# Nanobody variants against an Elusimicrobiota cytoplasmic protein

The target was a cytoplasmic protein from unclassified Elusimicrobiota, or possibly one domain of it.

Target sequence: MNKKLLFMIFTDEACKQNHAFMYALECHKKGNKVRIILEGPAAACLNRLPEDGKFSGLFKLAKKNGLIEGVCKTAAGGCSTNKKARNVARMTEAEGLELISDLNGHAGIGRFIKNGYQVLVF

Starting nanobody sequence (numbered sequentially): QVQLVESGGGLVRPGGSLRLSCAASGSISSMSYMGWYRQAPGKQRELVARIYRNGVTMYADSVKGRFTISRDNAKNAVYLQMNSLKPEDTAVYYCNALNRREVGKEYWGQGTQVTVSS

Modelled complex:
């Protein structure tokens, strides 16, 4: 398959987050171009990395394959000067991932639409 | 568009060192990451080392402590210092970059041969 797929993950539900990553990895394995953006409440899924081995494994594999575009800067608290308010932003940076702010502090989808990506929202 | 050209490969004895260079034809500061992959005959291409835009690095377990990735944004270059080389490090090494703005746009070099043998 030669589809281009953007996985926009908003949900804070752990099961749905797991499945979104599983589908992204499946589509990638089948030869599609896949990108993942963590938005809204889903930005907090980085808090699961130290405590959830299954999710950590999915995240690490997606990251190794270059699938993780980044995390919405606003959703991650990346605009705050308060360290606690920036916890997700700090974790994002520690992973080497982008804090995306190209839509007034949020992660936009326009560049994906321009490049022929279909958007899947979770 | 960015072109990547690797250099610094060669023949070296076990325990030796090599430094690979990857020259980019344009600015590398706009890349989400740059890195090195390798492919031995009959094997799949594997990630060796990666450096992200903010300086965070990532290494394959098999090379941790022996290899060091670095970059020089002013020279538009990425380097792989390879120490304590082993015969199993023998492979073609490829420079790779992921564009930050051109969604999913990957760049690959043509590769440089590294051979570790007596």
């Amino acid at each position: 398959m030669n589809k281009k797929l953007l996985f926009m993950i908003f949900t804070d539900e752990a099961c749905k987050q797991n499945h979104a990553f599983m589908y992204a990895l499946e589509c990638h394995k089948k030869g599609n171009k896949v990108r993942i953006i963590l938005e809204g409440p889903a930005a907090a899924c980085l808090n699961r990395l130290p405590e959830d081995g299954k999710f950590s494994g999915l995240f690490k594999l997606a990251k190794k394959n270059g699938l993780i575009e980044g995390v919405c800067k606003t959703a991650a608290g990346g605009c705050s000067t308060n360290k606690k308010a920036r916890n997700v932003a700090r974790m994002t940076e520690a992973e080497g991932l982008e804090l995306i702010s190209d839509l007034n502090g949020h992660a936009g989808i326009g560049r994906f639409i321009k490049n022929g990506y279909q958007v899947l929202v979770f | 568009q960015v072109q990547l050209v690797e250099s610094g490969g060669g023949l070296v004895r076990p325990g030796g060192s090599l430094r690979l260079s990857c020259a980019a034809s344009g600015s590398i500061s706009s890349m989400s990451y740059m890195g090195w992959y390798r492919q031995a005959p009959g094997k799949q291409r594997e990630l060796v080392a990666r450096i992200y835009r903010n300086g965070v690095t990532m290494y394959a377990d098999s090379v941790k402590g022996r290899f060091t990735i670095s970059r020089d944004n002013a020279k538009n270059a990425v380097y792989l210092q390879m120490n304590s080389l082993k015969p199993e490090d023998t492979a073609v090494y490829y420079c790779n970059a992921l564009n930050r703005r051109e969604v999913g746009k990957e760049y690959w070099g043509q590769g440089t041969q590294v051979t570790v043998s007596s």

All structures and binding changes here were computed predictions, not measurements.

Variant 1. Introduced into the starting binder, Y33W, V56T and G104S were a large predicted setback. Y33 in CDR1 had rested against target G66, V56 in CDR2 against target G96, and the backbone of G104 in CDR3 had hydrogen-bonded to target K33. The variant had no reliable pose, so no single change could be blamed.

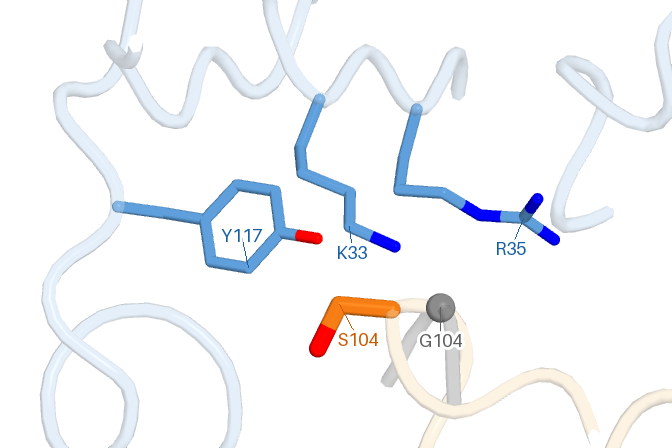
G104S near target K33, R35 and Y117, with the variant laid onto the earlier pose (old side chain gray, new one orange, target residues blue). The close-ups each come from a single predicted structure, whose polar contacts are dashed; the description keeps to bonds found in a majority of the models.

Variant 2. Under Y52N, V56P and L98Y, predicted affinity fell steeply, and the complex could not be modelled with confidence. Binder Y52 had covered target K63 and G96, while binder L98 in CDR3 had only grazed target R35 and G66. Losing the ring at 52, or constraining the backbone with proline at 56, may have disrupted the fit of CDR2.

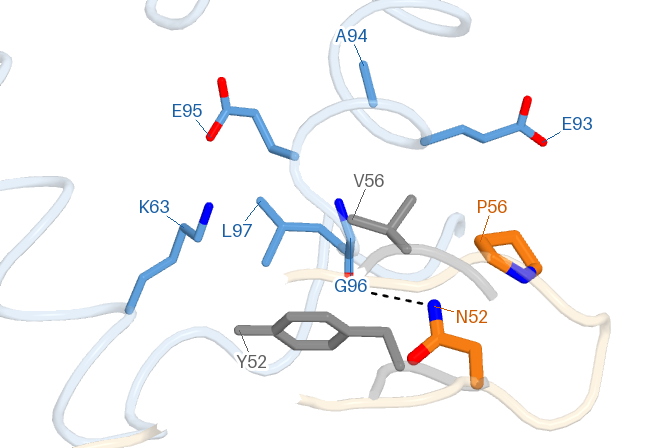
Y52N and V56P with target K63 and E93 to L97.

Variant 3. With R50L, L98F and G104D, engagement with the target was expected to be severely impaired. Binder R50 in CDR2 had hydrogen-bonded to the backbone of target K63 and K64, which a leucine side chain cannot do. That loss was a plausible cause, though no dependable pose emerged to check it against.

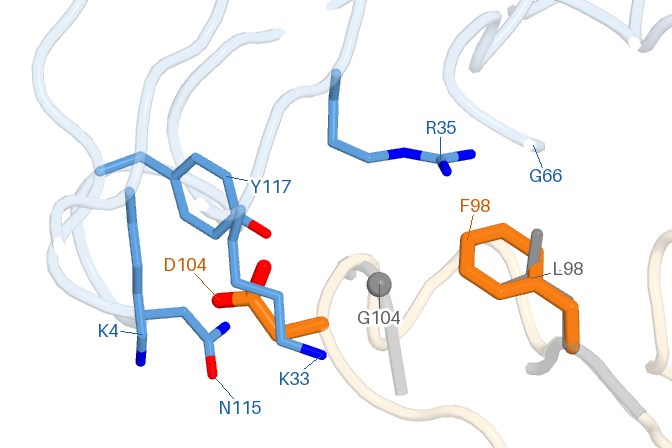
G104D and L98F laid onto the earlier pose, near target K33, R35, G66 and Y117.

Variant 4. R53F with L98N was predicted to be strongly affinity-reducing. The changes removed the salt bridge from binder R53 in CDR2 to target E98 and made the lightly engaged binder position 98 polar. The placement of the variant was too uncertain to separate these effects.

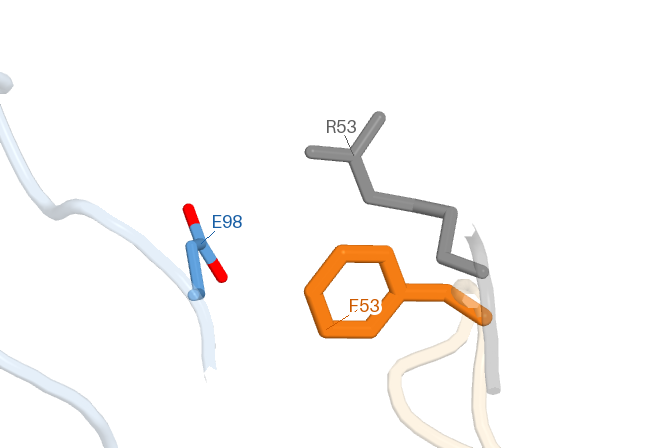
R53F beside target E98.

Variant 5. Carrying R50N, N54Y and R101K, the binder was predicted to bind far worse than the starting design, and it found no convincing pose. Asparagine at 50 may have been too short to reach the target backbone, and tyrosine displaced the N54 that had hydrogen-bonded to the backbone of target E93. Binder R101 had only brushed target D102 and R111.

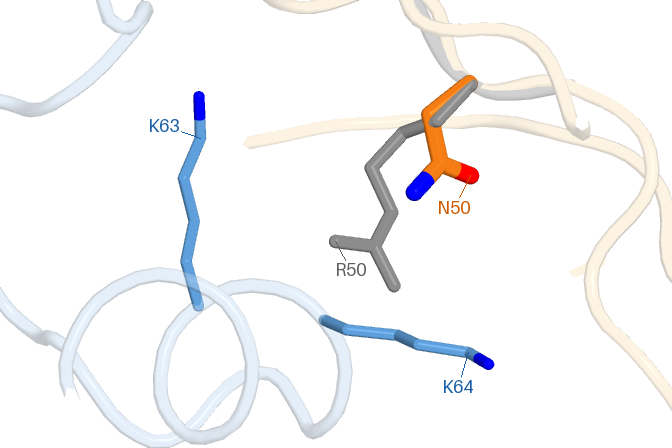
R50N laid onto the earlier pose, beside target K63 and K64.

Variant 6. Together, R50I, R53Q and V56L were a major setback for modelled binding. They removed the arginines that had bonded to the target's K63 and K64 backbone and to its E98, and enlarged the side chain lying on target G96. New contacts could not be assigned.

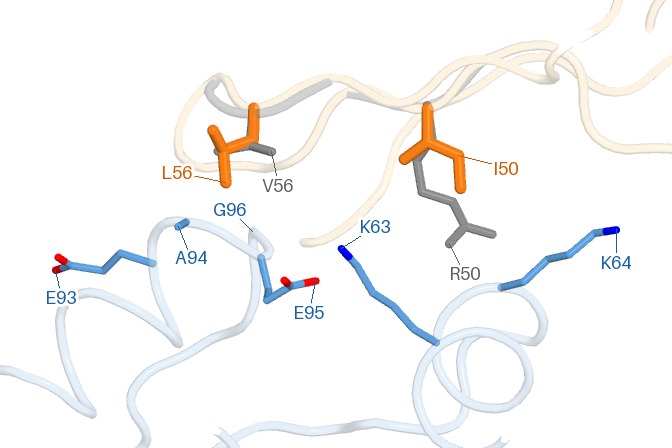
V56L and R50I laid onto the earlier pose, with target K63, K64 and E93 to G96.

Variant 7. Under S32R, L98I and G104L, computed affinity dropped sharply, leaving no trustworthy pose. Binder S32 had made only slight contact with target E98. Arginine might seem a match for that acid, but it came with a bulky replacement for G104, whose backbone had bonded to target K33.

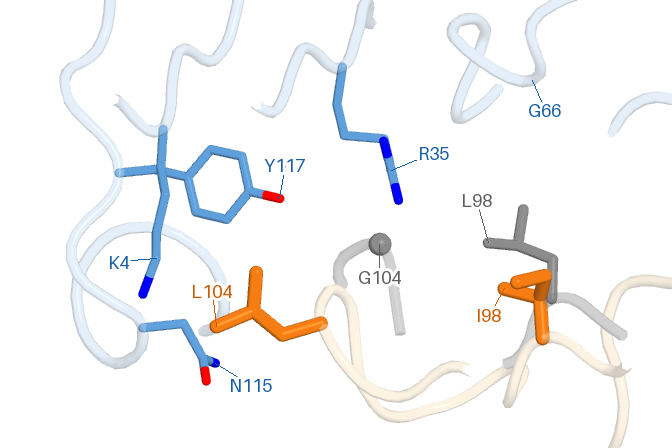
G104L and L98I near target R35, G66, N115 and Y117.

Variant 8. When the binder took on S32T, Y33S and G104A, its predicted engagement was greatly impaired. Serine removed the ring that had lain on target G66, a glycine whose exposed backbone suits a flat partner. Alanine may also have restricted the CDR3 backbone, but the pose was too doubtful to tell.

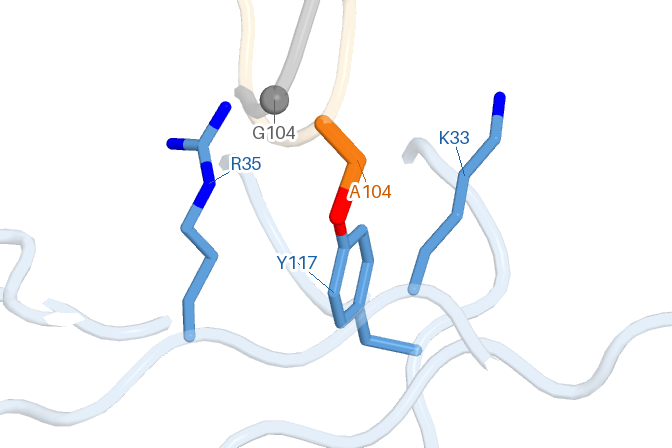
G104A near target K33, R35 and Y117.

Variant 9. S30G with M58D was predicted to be roughly affinity-neutral. Binder position 30 had no lasting target contact in either form. At 58 in CDR2, methionine's packing against target K64 gave way to a salt bridge between aspartate and target K63, apparently an even trade. The starting binder remained the best design so far.

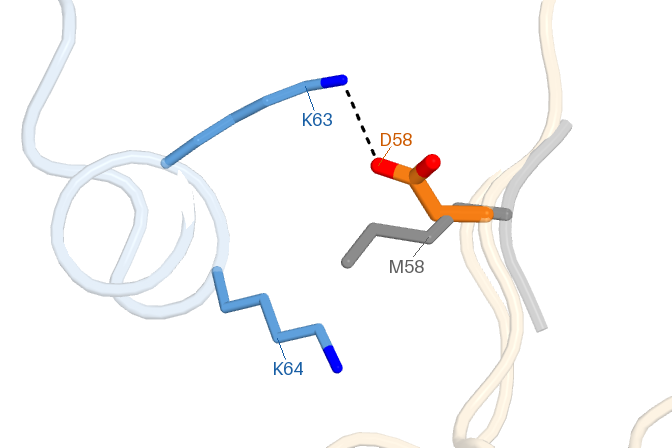
M58D beside target K63 and K64.

Variant 10. Carrying Y52I, R53Q and R100Q, the binder was expected to bind much worse than the best design so far. Both R53 and CDR3's R100 had formed salt bridges with target E98, which neutral glutamines cannot do, and the ring over target K63 and G96 was gone too. No reliable complex was found.

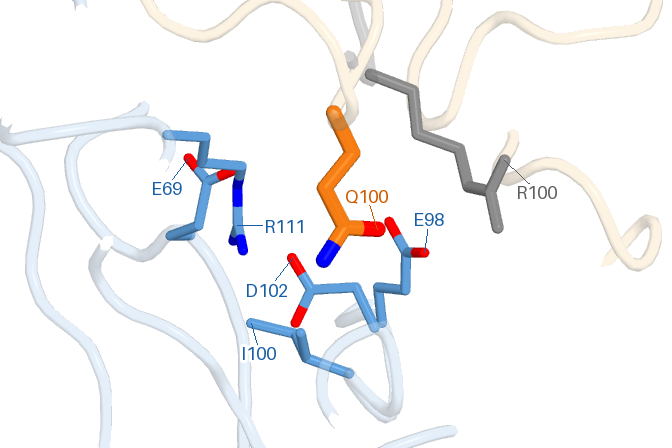
R100Q with target E69, E98, D102 and R111.

Variant 11. Introduced together, M58D, L98M and R101G improved predicted binding, and all were carried forward. Binder D58 again paired with target K63. Flexible M98 packed against target R35, which leucine had only grazed, and G101 gave up a faint contact with target D102 and R111. Since M58D had looked neutral in variant 9, the gain probably involved the CDR3 changes.

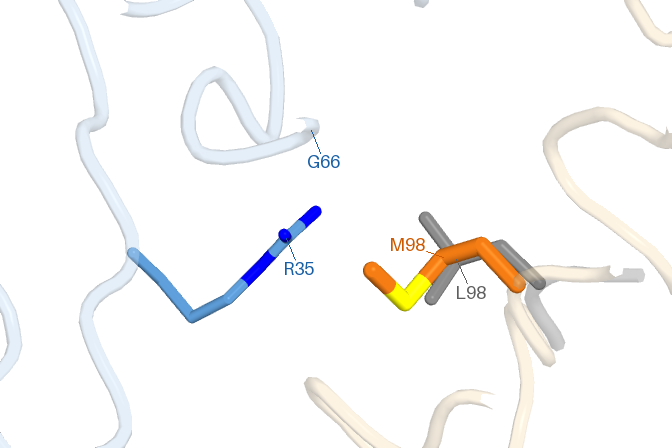
L98M beside target R35 and G66.

Variant 12. Under R50L, D58E and G104Y, predicted affinity fell far below that of variant 11, and the pose became unreliable. Glutamate kept the charge that had paired with target K63, but leucine again removed the binder's hydrogen bonds from position 50. Tyrosine added bulk where G104 had lightly touched target K33, R35 and Y117.

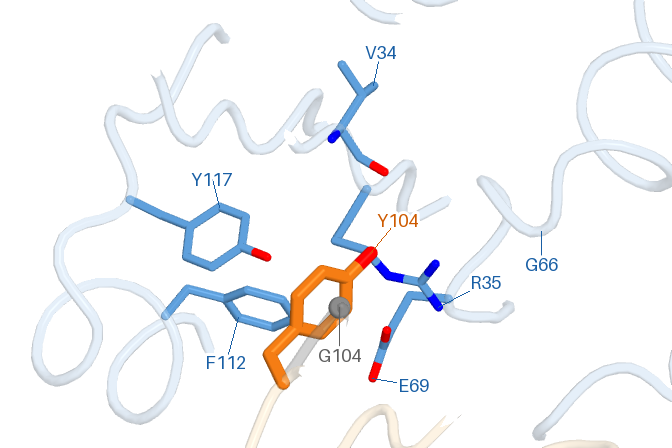
G104Y laid onto the earlier pose, near target R35, E69, F112 and Y117.

Variant 13. With R53N and G104Y, modelled engagement was badly impaired. Binder Y104 hydrogen-bonded to target R35 and E69 and packed against E69, R111 and F112, but binder V103 lost its hold on the last two. Binder N53 made no steady contact, and binder R100 left target E98 for E69, close to the like-charged target R35. The tyrosine's contacts seemed to come at the cost of existing ones, while target E98 lost both its salt bridges.

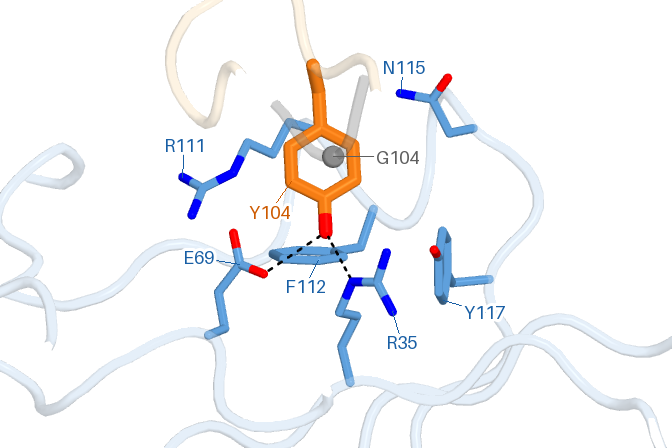
G104Y with the old binder laid onto the new pose, near target R35, E69, R111 and F112.

Variant 14. The set M31L, M98I and G101R was predicted to be affinity-reducing. Binder position 31 stayed out of steady contact, branched I98 only grazed target R35, and R101 barely reached target E98. Binder R100 lost its salt bridge to that acid, instead bonding to the backbone of target G66 near the positive R35. Added packing of binder V56 on target A94 apparently did not compensate.

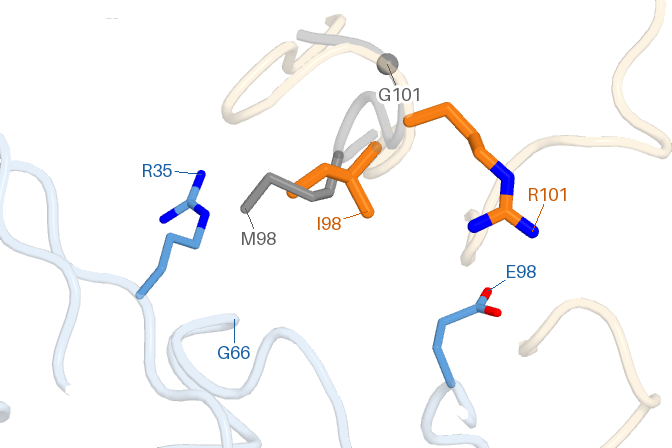
M98I and G101R with target R35, G66 and E98.

Variant 15. Carrying Y52M and N54Y, the binder was predicted to bind far worse than the best design so far, with no credible pose. The changes took away the ring over target K63 and G96 and the small amide bonded to the backbone of target E93. Either loss could have unsettled CDR2.

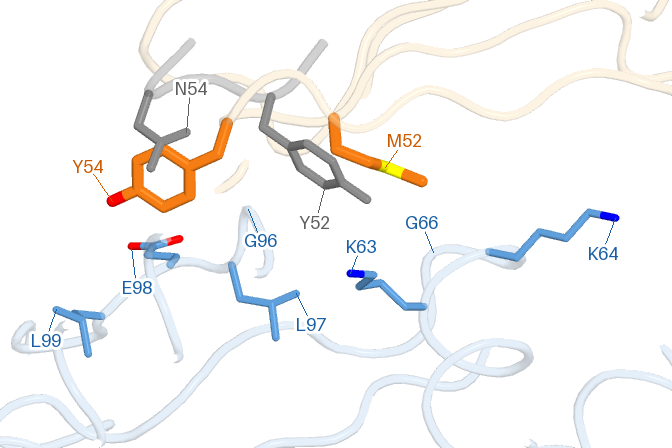
N54Y and Y52M with target K63, G66, G96 and E98.

Variant 16. Introduced into variant 11, R53Y and V103M improved predicted binding, and both were kept. Binder Y53 traded the salt bridge for packing on target L97 and E98 and a hydrogen bond to the L97 backbone. Binder M103 kept valine's contacts with target R111, F112 and Y117, reached N115, and bonded through its backbone to Y117. Binder S32 also gained a hydrogen bond to target E98, R100 packed against that acid, and M98 against target G66. Either change could have driven the gain.

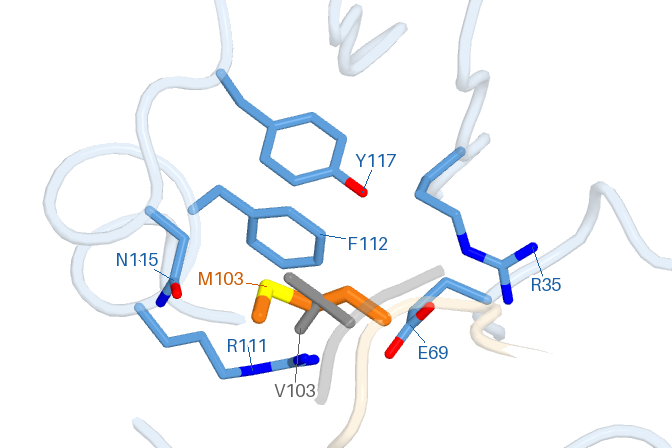
V103M near target R111, F112, N115 and Y117.

Variant 17. Under D58E, E102I and M103P, predicted affinity rose again, making this the best design so far. Binder E58 kept the salt bridge to target K63, and binder Y52 gained a hydrogen bond to the same lysine. Binder I102 just touched target N115, where glutamate had made no steady contact. P103 no longer packed on N115 but kept methionine's other contacts, perhaps while stiffening CDR3. The variant 16 contacts of binder S32 with target E98 and binder M98 with target G66 were lost, so contacts alone did not clearly explain the gain.

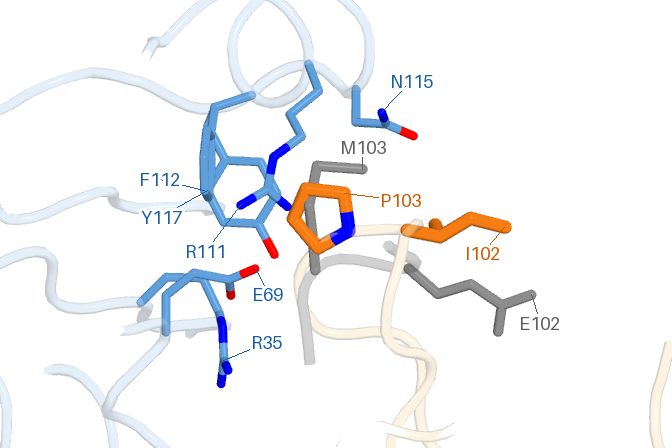
M103P and E102I near target R111, F112, N115 and Y117.

Variant 18. With Y52I and R100Y, engagement was expected to be severely impaired, and the binder could not be placed reliably. Isoleucine lacked both the ring and the hydroxyl that Y52 had offered target K63. Tyrosine at 100 could not preserve the binder's remaining salt bridge to target E98.

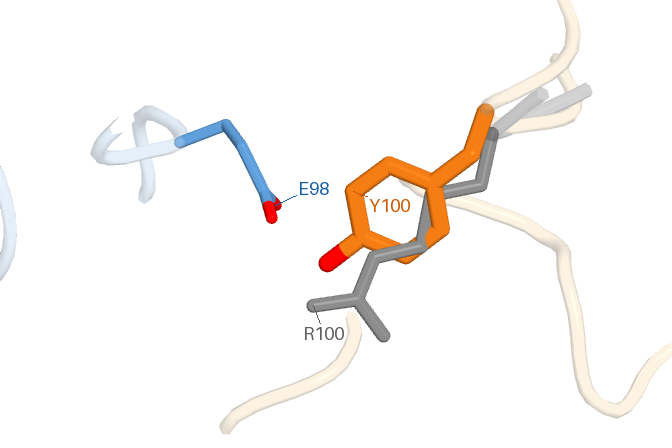
R100Y laid onto the earlier pose, beside target E98.

Variant 19. Y52W, Y53F and E58W were predicted to be strongly affinity-reducing. Binder W52 still packed on target K63 and G96, and F53 on target L97 and E98, but the hydrogen bonds to K63 and the L97 backbone disappeared. Binder W58 lay against target K64 in place of the salt bridge to K63. Packing alone seemed a poor substitute for these polar contacts.

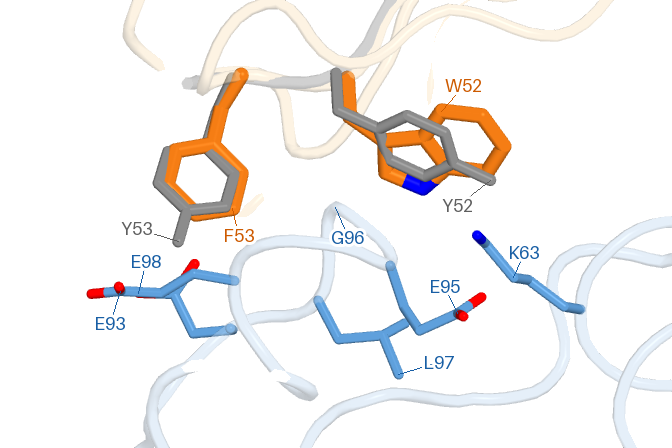
Y53F and Y52W with target K63, G96, L97 and E98.

Variant 17 was the best design overall. It differed from the start by R53Y, M58E, L98M, R101G, E102I and V103P, had a confidently modelled interface, and was predicted to bind far better.

Final nanobody sequence: QVQLVESGGGLVRPGGSLRLSCAASGSISSMSYMGWYRQAPGKQRELVARIYYNGVTEYADSVKGRFTISRDNAKNAVYLQMNSLKPEDTAVYYCNAMNRGIPGKEYWGQGTQVTVSS

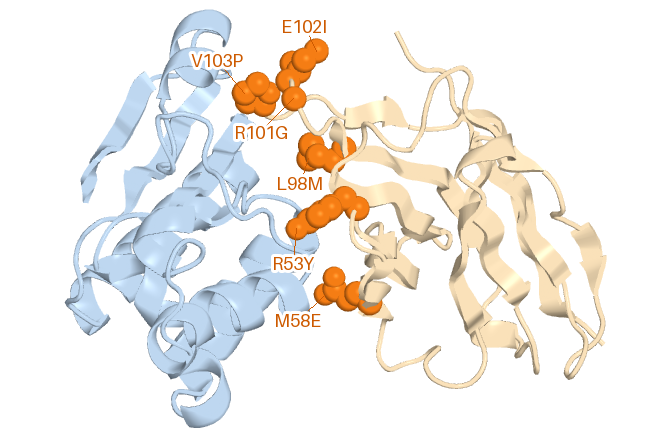
The final complex, with the target pale blue, the binder pale orange and side chains that differ from the start as orange spheres.

Around target K63 and K64, the predictions favored a binder that combined packing with polar contacts. Binder R50 and framework Y37 hydrogen-bonded to the backbone there, framework L47 packed on K64, and Y52 and an acid at 58 held K63. Binder Y33 covered target G66. Along target E93 to E98, the favored design had a small amide at 54, a compact valine at 56, tyrosine at 53 for packing and a backbone hydrogen bond, and arginine at 100 to pair with E98. The patch of target R111, F112 and Y117 suited a nonpolar residue at binder 103, with proline in the best design. Methionine at 98 and glycine at 101 were also favored as a pair.

The predictions argued against replacing binder R50, Y52, N54, R100 or G104, against leaving target E98 without a positive partner, and against trading polar contacts for aromatic bulk. Every variant that did so fared worse, but each carried several changes, so the case against any single one remained an inference.